# Tuning an antibody against QnrB4

The target is the pentapeptide repeat domain of *Escherichia coli* QnrB4: TFFNCDFSGADLSGTEFIGCQFYDRESQKGCNFSRANLKDAIFKSCDLSMADFRNINALGIEIRHCRAQGSDFRGASFMN

The starting binder is an antibody Fv: VH: EVTLKESGPALVKPTQTLTLTCTFSGFSLSTHPKGIGWIRQPPGKALEWLANIYYDDDKDYNPSLKNRLTISKDTSKNQVVLTMTNMDPVDTATYYCARIYGIRMDVWGQGTMVTVSS VL: DIQMTQSPSSLSASVGDRVTITCLASEDIIIFLAWYQQKPGKAPKLLIYAASTLASGVPSRFSGSGSGTDYTLTISSLQPEDFATYYCQQILGSSWTFGGGTKVEIK

Structure prediction before any mutation:
Amino acid sequence: TFFNCDFSGADLSGTEFIGCQFYDRESQKGCNFSRANLKDAIFKSCDLSMADFRNINALGIEIRHCRAQGSDFRGASFMN
Amino acid sequence: EVTLKESGPALVKPTQTLTLTCTFSGFSLSTHPKGIGWIRQPPGKALEWLANIYYDDDKDYNPSLKNRLTISKDTSKNQVVLTMTNMDPVDTATYYCARIYGIRMDVWGQGTMVTVSS
Amino acid sequence: DIQMTQSPSSLSASVGDRVTITCLASEDIIIFLAWYQQKPGKAPKLLIYAASTLASGVPSRFSGSGSGTDYTLTISSLQPEDFATYYCQQILGSSWTFGGGTKVEIK
């Protein structure tokens, strides 16, 4: 469980997140991944609601069976 | 160069089981973020998604057809197999396989026409 | 299951026209929307994914926009080779649903 986490600017390349809670229902806040390196990262069966994915490196990212309502992908790069 | 080719019977009879094979080259279905999807298109109609299989053997099926579809892979042969039971004339369509790369279907096979008729 | 409503179902246009095609998702799909071009007798070709990211080798006259439930494909200046049927597809849900298609014909 990752409530109110700040992963901004982090190098998370190749990281696998399976069954993770990134959304805090009490505060209605998602985690901050802005500017993170998420190259080849995998999110499977996660709650990514309200997460900040602005300006991430998303080359090769997989997002499967996730809740992502309200998340923000502005500026994300999906290609080299 | 990434290529995919569908193979299987051009004609099946109602109630028979259809088996289609997608043979691909130029990539391996053993590593992230790759998968294979199947899509069909009845003559003159819209595309309809059928099933996905991923490198990690995760699978998703069209819920309206779930009881009729089975997808499997043989990574050593670069093949994915789709089986569809209890075929009916309404299943007449061109069947495509396509490579999944992360969040996109980027390369498609040429398609194979399957006619279901008595 | 997420439904995609694509409009118009067909349109007629001249070379040089600006063409706009829309897709409406039955629920929020964030940006997980792809656009395809299909010519008669051919497999679909990916144009755009993640709502606005151009696929490799696709001419810059094609652009995509939108988020949430409303999405648009725009061809800024229609060329002879652009007469085709266009499909949207959502890839967020467990079922990767296509729209009904838009046939773009020569006027």

Numbering runs sequentially along each chain, and binder residues are marked heavy or light. All structures and changes in binding here come from computation, not experiment.

The site has a charged side and a nonpolar side. Heavy CDR-H1 meets target D40, I42 and E62, while acidic residues of heavy CDR-H2 face target K44, R64 and H65. The light chain, joined by heavy I103, covers target I63, A68, F73, F78 and M79. Each round makes substitutions in the parent sequence, the best design so far, and is judged against it.

## Round 1: heavy P33H

Heavy P33 in CDR-H1 rests against target E62. What happens with histidine in its place?

Predicted affinity is higher, and the substitution is kept. The histidine only grazes target E62, and neighbouring heavy H32 loses contacts with target D40 and I42, so the contacts do not explain the gain.

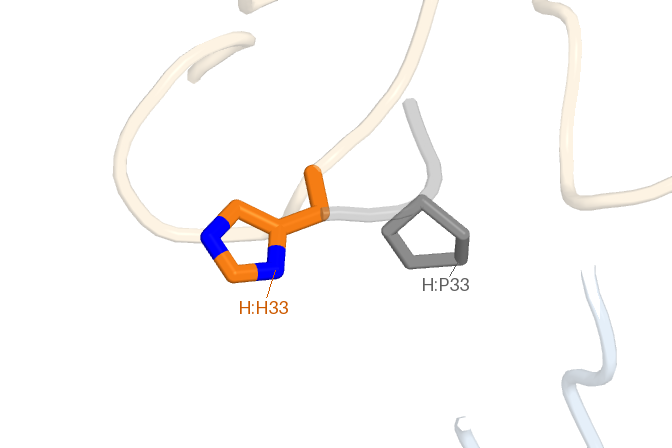
Heavy P33H, with the old binder laid onto the new pose, the old side chain gray and the new orange; target residues, blue in close-ups, are too distant to be drawn here. Here and below, any dashes link polar atoms that lie close in one sampled model; the discussion ignores those that don't recur across predictions.

## Round 2: heavy Y55S and light T53S

Heavy Y55 in CDR-H2 now skims target I42, E62 and R64, while light T53 in CDR-L2 lies against target F78 and M79. How does serine fare at both positions?

The variant is a slightly poorer predicted binder and is set aside. Heavy S55 has no lasting contact, and light S53 only brushes its partners. Smaller side chains probably give up useful packing, though either substitution could be responsible.

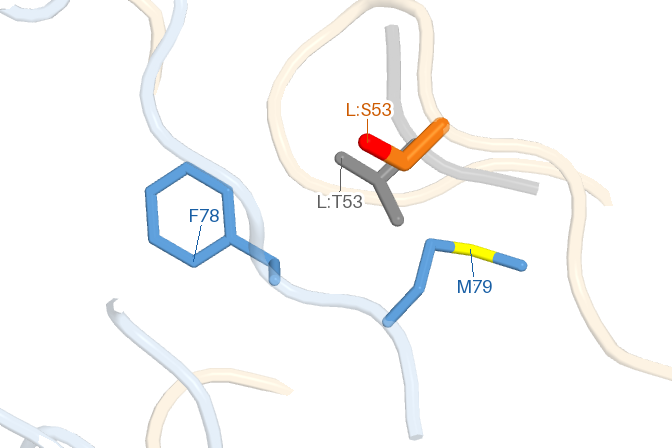
Light T53S with target F78 and M79.

## Round 3: heavy D58E and light L92Y

Heavy D58 in CDR-H2 forms salt bridges with target K44 and R64 and a hydrogen bond with target H65. Light L92 in CDR-L3 has no consistent partner. What follows from a longer acid and a tyrosine, respectively?

The modelled interface improves, and both substitutions carry forward. Heavy E58 leaves target K44 but keeps the other bonds and lies along target R64 and H65. Light Y92 reaches target A68 and hydrogen-bonds to its backbone, while heavy Y55 gains a bond to target E62. Extra reach plausibly helps at one or both positions.

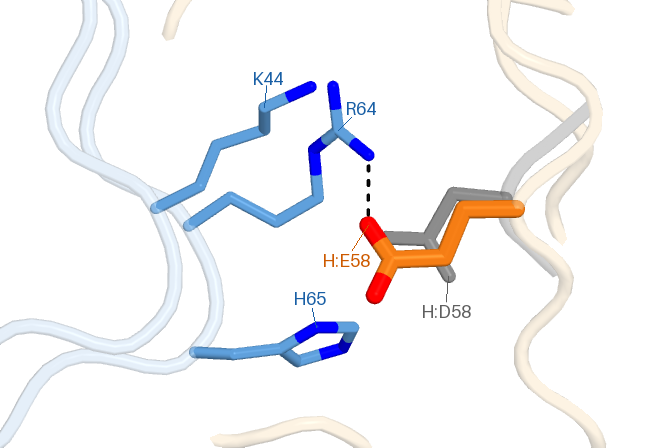
Heavy D58E with target K44, R64 and H65.

## Round 4: heavy Y101H/I103F

In CDR-H3, heavy Y101 grazes target G60 and heavy I103 sits against target F78. What do histidine and phenylalanine do here?

Together they are predicted to destabilize the complex, so the parent sequence stands. Heavy H101 holds no contact. Heavy F103 spreads across target I61, I63 and F78, but light F32 loses target I63 and light I30 loses target A68. The new ring may compete for surface the light chain already covers.

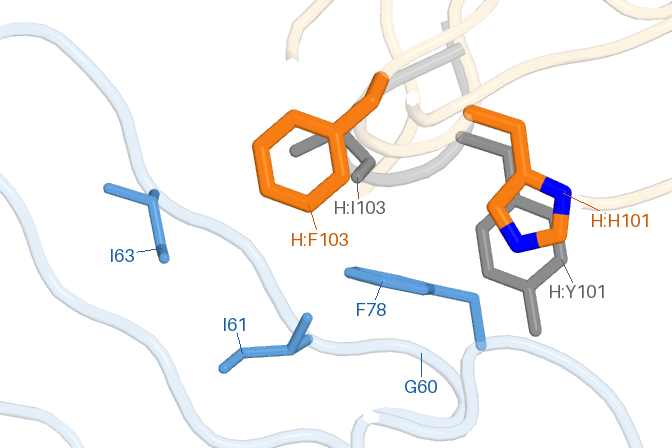
Heavy Y101H/I103F with target G60, I61, I63 and F78.

## Round 5: heavy D56N

Heavy D56 in CDR-H2 makes salt bridges with target K44 and R64. How does its neutral counterpart, asparagine, compare?

Predicted affinity is lower, and aspartate stays. Heavy N56 makes only glancing contact with those basic residues, and heavy Y55 loses its bond to target E62. Because the amide is about the size of the acid, the missing charge is the likely cause.

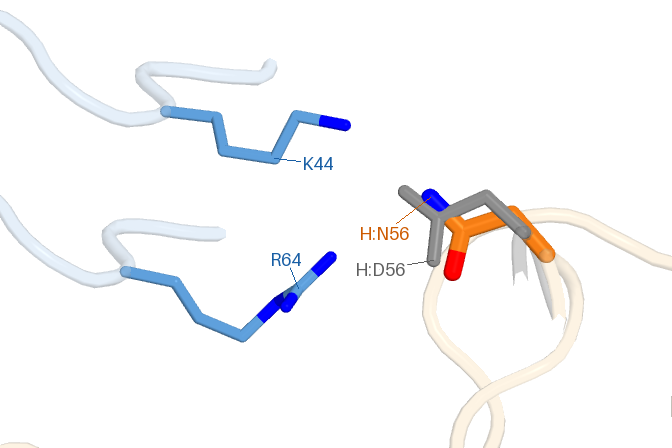
Heavy D56N with target K44 and R64.

## Round 6: heavy Y101N/G102D

Heavy Y101 brushes target G60, and its CDR-H3 neighbour, heavy G102, brushes target I61 and E62. What comes of asparagine and aspartate?

Predicted affinity is about the same, and neither is adopted. Heavy N101 finds no regular partner, heavy D102 settles against target G60 and E62, and light Y49 loses its packing with target F78. The added contact may be offset by these losses or by placing an acid near a glutamate.

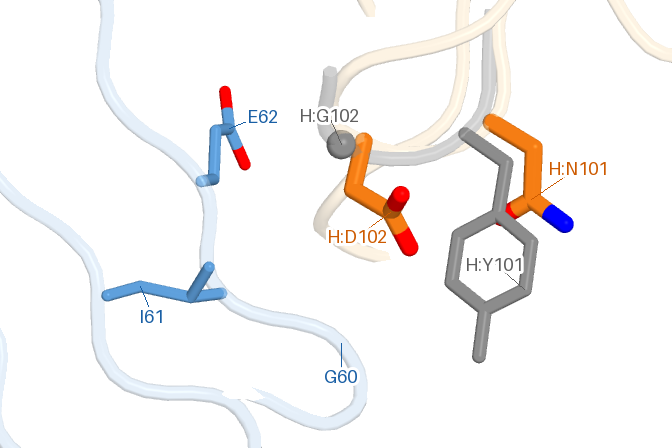
Heavy Y101N/G102D with target G60, I61 and E62.

## Round 7: light A50W

Light A50 in CDR-L2 touches target F78 on the nonpolar side. What if it becomes tryptophan?

The modelled interface deteriorates sharply, so alanine remains. The indole touches target A58, I61, I63, F73, A76 and F78, yet heavy I103 and light I31 both lose target F78, and light I30 loses target A68. The bulky ring appears to win its contacts by displacing neighbours that fitted well.

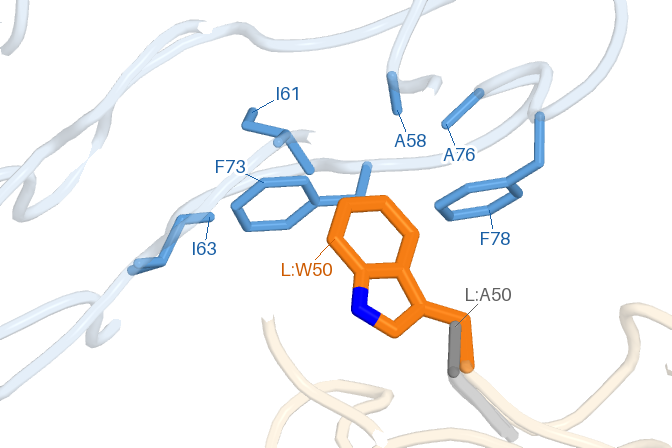
Light A50W with target A58, I61, I63, F73, A76 and F78.

## Round 8: heavy G102S and light I30V

Heavy G102 lies at the fringe of target I61 and E62, and light I30 in CDR-L1 rests on target A68 and F73. What is the effect of serine at the first and valine at the second?

The pair is predicted to stabilize the complex and joins the parent sequence. Heavy S102 meets target G60 and hydrogen-bonds to the backbone of target I61. Light V30 keeps the isoleucine's partners, while light D28 and Y92 gain contact with target Q69. The small hydroxyl may anchor CDR-H3 and the trimmed side chain may let CDR-L1 settle, but their effects cannot be separated.

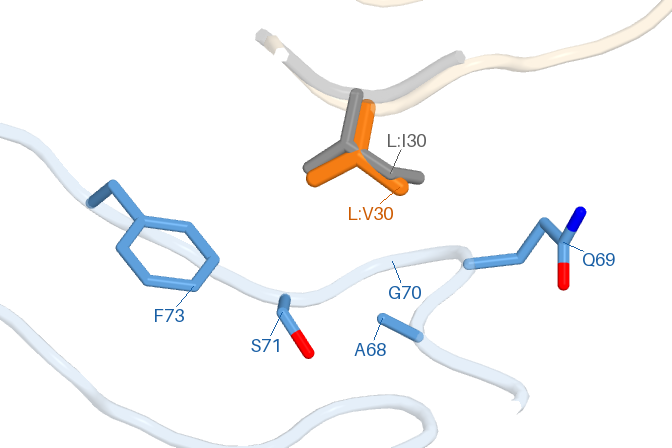
Light I30V with target A68, Q69, G70, S71 and F73.

## Round 9: heavy H33T/S102V

Heavy H33 now lies against target D40 and I42 and hydrogen-bonds to target E62 and the backbones of target D40 and G60. Heavy S102 bonds to the backbone of target I61. How do threonine and valine serve instead?

This is a far poorer predicted binder, and it is discarded. Heavy T33 merely skims target G60 and E62. Heavy V102 touches target G60 and I61 but has no hydroxyl to offer. Lost hydrogen bonds at either or both positions probably account for the drop.

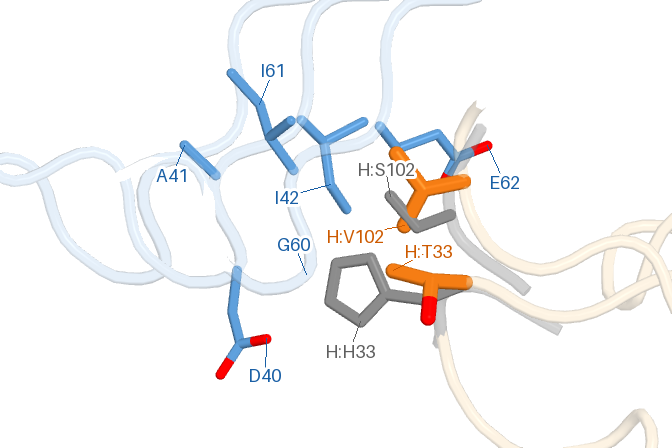
Heavy H33T/S102V with target D40, A41, I42, G60, I61 and E62.

## Round 10: heavy Y55E/E58Y

Heavy Y55 hydrogen-bonds to target E62, while heavy E58 pairs with target R64 and bonds to target H65. What happens when the tyrosine and glutamate trade places?

Predicted affinity is much lower, and the swap is dropped. Heavy E55 forms salt bridges with target K44 and R64 but sits near the like charge of target E62. Heavy Y58 only leans on target H65. Repulsion and the loss of the earlier bonds likely outweigh the new pairing.

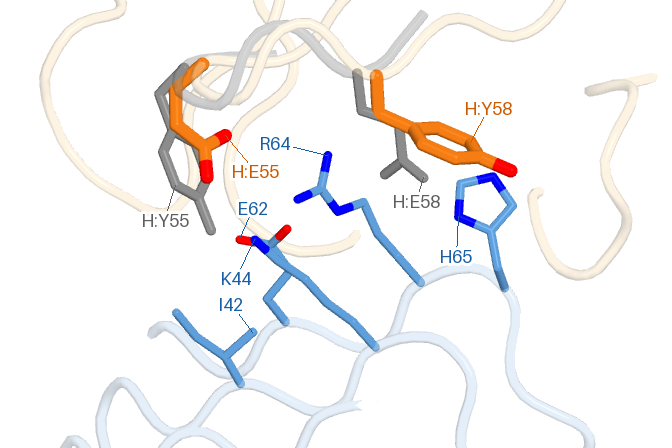
Heavy Y55E/E58Y with target I42, K44, E62, R64 and H65.

## Round 11: heavy H32R

Heavy H32 in CDR-H1 now hydrogen-bonds to target E16 and touches target I42. What difference does arginine make?

The modelled interface fares about as well as before, leaving the parent sequence unchanged. Heavy R32 keeps target I42, forms a salt bridge with target E16 and bonds to the backbone of target G14, while light T53 loses target M79. The new bonds may only just repay the cost of stripping water from charged groups.

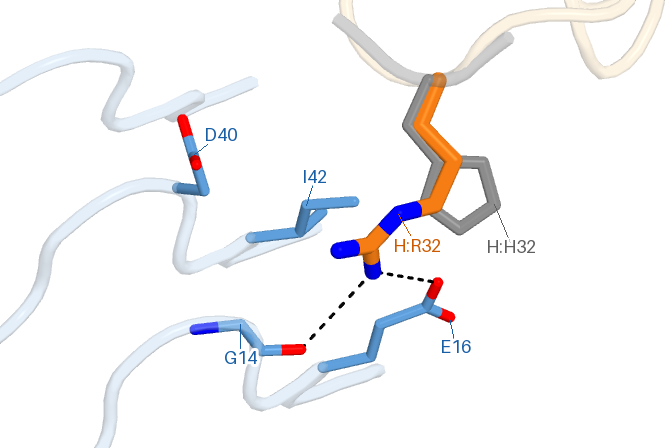
Heavy H32R with target G14, E16, D40 and I42.

## Round 12: heavy H32R/Y54F

Heavy H32 still contacts target E16 and I42, and heavy Y54 in CDR-H2 lies against target R64. What if the same arginine is combined with removal of the tyrosine's hydroxyl?

The result is a slightly better predicted binder, and both substitutions are retained. Heavy R32 again pairs with target E16, now bonding to the backbones of target G14 and D40. Heavy F54 stays against target R64, suggesting that the ring is enough. Since arginine alone changes little, the small gain probably comes from phenylalanine or the combination.

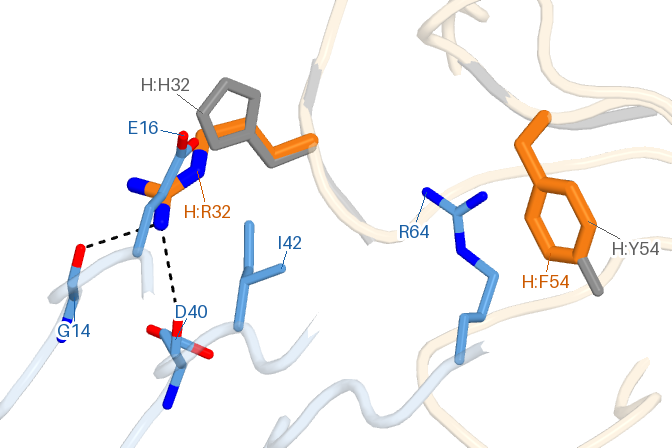
Heavy H32R/Y54F with target G14, E16, D40, I42 and R64.

## Round 13: heavy H33Y

Heavy H33 nestles against target D40 and I42, bonding to target E62 and the backbone of target D40. How does tyrosine's larger ring fare?

The modelled interface deteriorates, so histidine is kept. Heavy Y33 makes no sustained contact, and heavy R32 loses target G14 and I42. Tyrosine seems unable to take histidine's place, and a new salt bridge between heavy K34 and target E62 apparently does not compensate.

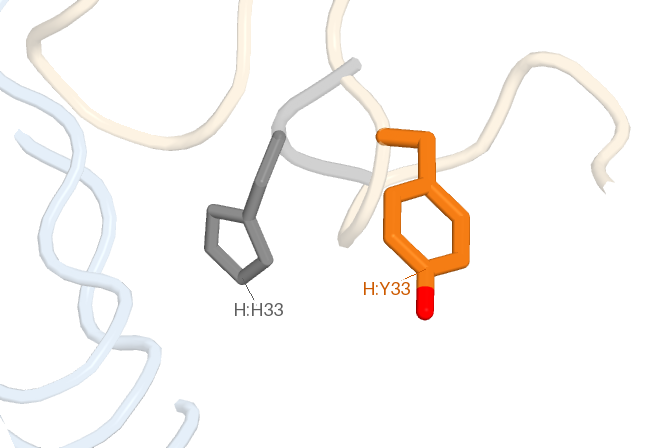
Heavy H33Y, with the old binder laid onto the new pose and no target residue near enough to draw.

## Round 14: light V30Y/F32L

In CDR-L1, light V30 touches target A68 and F73, and light F32 touches target I63 and F73. What follows from enlarging the first to tyrosine and reducing the second to leucine?

These substitutions are predicted to destabilize the complex greatly and are not kept. Light Y30 trades target F73 for Q69, which light D28 loses, and light L32 drops out of contact. Uncovering nonpolar surface is a likely cause, though neither substitution is tested alone.

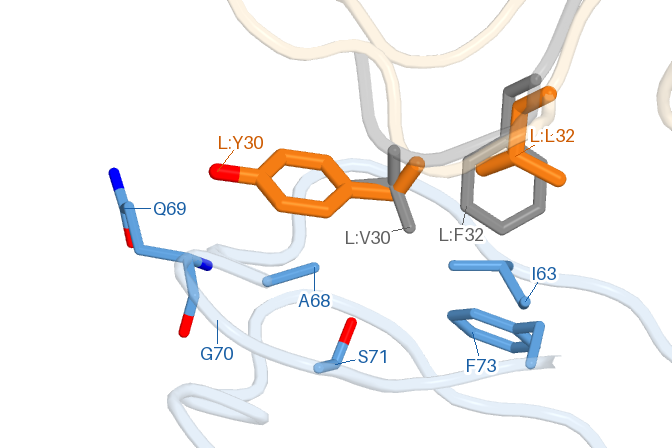
Light V30Y/F32L with target I63, A68, Q69, G70, S71 and F73.

## The resulting design

The best design comes from round 12 and carries heavy H32R/P33H/Y54F/D58E/G102S and light I30V/L92Y. It is a far better predicted binder than the start, with a confidently modelled interface.

Its sequence is: VH: EVTLKESGPALVKPTQTLTLTCTFSGFSLSTRHKGIGWIRQPPGKALEWLANIFYDDEKDYNPSLKNRLTISKDTSKNQVVLTMTNMDPVDTATYYCARIYSIRMDVWGQGTMVTVSS VL: DIQMTQSPSSLSASVGDRVTITCLASEDIVIFLAWYQQKPGKAPKLLIYAASTLASGVPSRFSGSGSGTDYTLTISSLQPEDFATYYCQQIYGSSWTFGGGTKVEIK

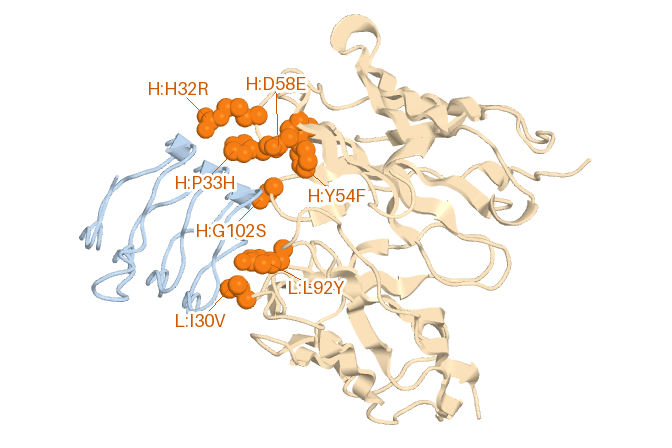
The final complex, with the target pale blue, the binder pale orange and side chains that differ from the start as orange spheres.

## What QnrB4 wants from a binder

On the charged side, the predictions favor acids at heavy 56 and 58, facing target K44, R64 and H65, and histidine at heavy 33, between target D40 and E62. Single substitutions support heavy H33 and D56 most directly. Paired substitutions suggest tyrosine at heavy 55 for target E62, serine at heavy 102 for the backbone of target I61, and, weakly, phenylalanine at heavy 54. Heavy 32 accepts histidine or arginine.

On the nonpolar side, they favor moderate side chains that share the surface: light V30, I31 and A50 and heavy I103 around target F73 and F78. Aromatic rings appear to suit light 32, against target I63 and F73, and light 92, beside target A68 and Q69.

The predictions argue against neutralizing heavy 56, replacing the histidine at heavy 33, moving an acid to heavy 55, or adding bulk that displaces neighbours, above all tryptophan at light 50.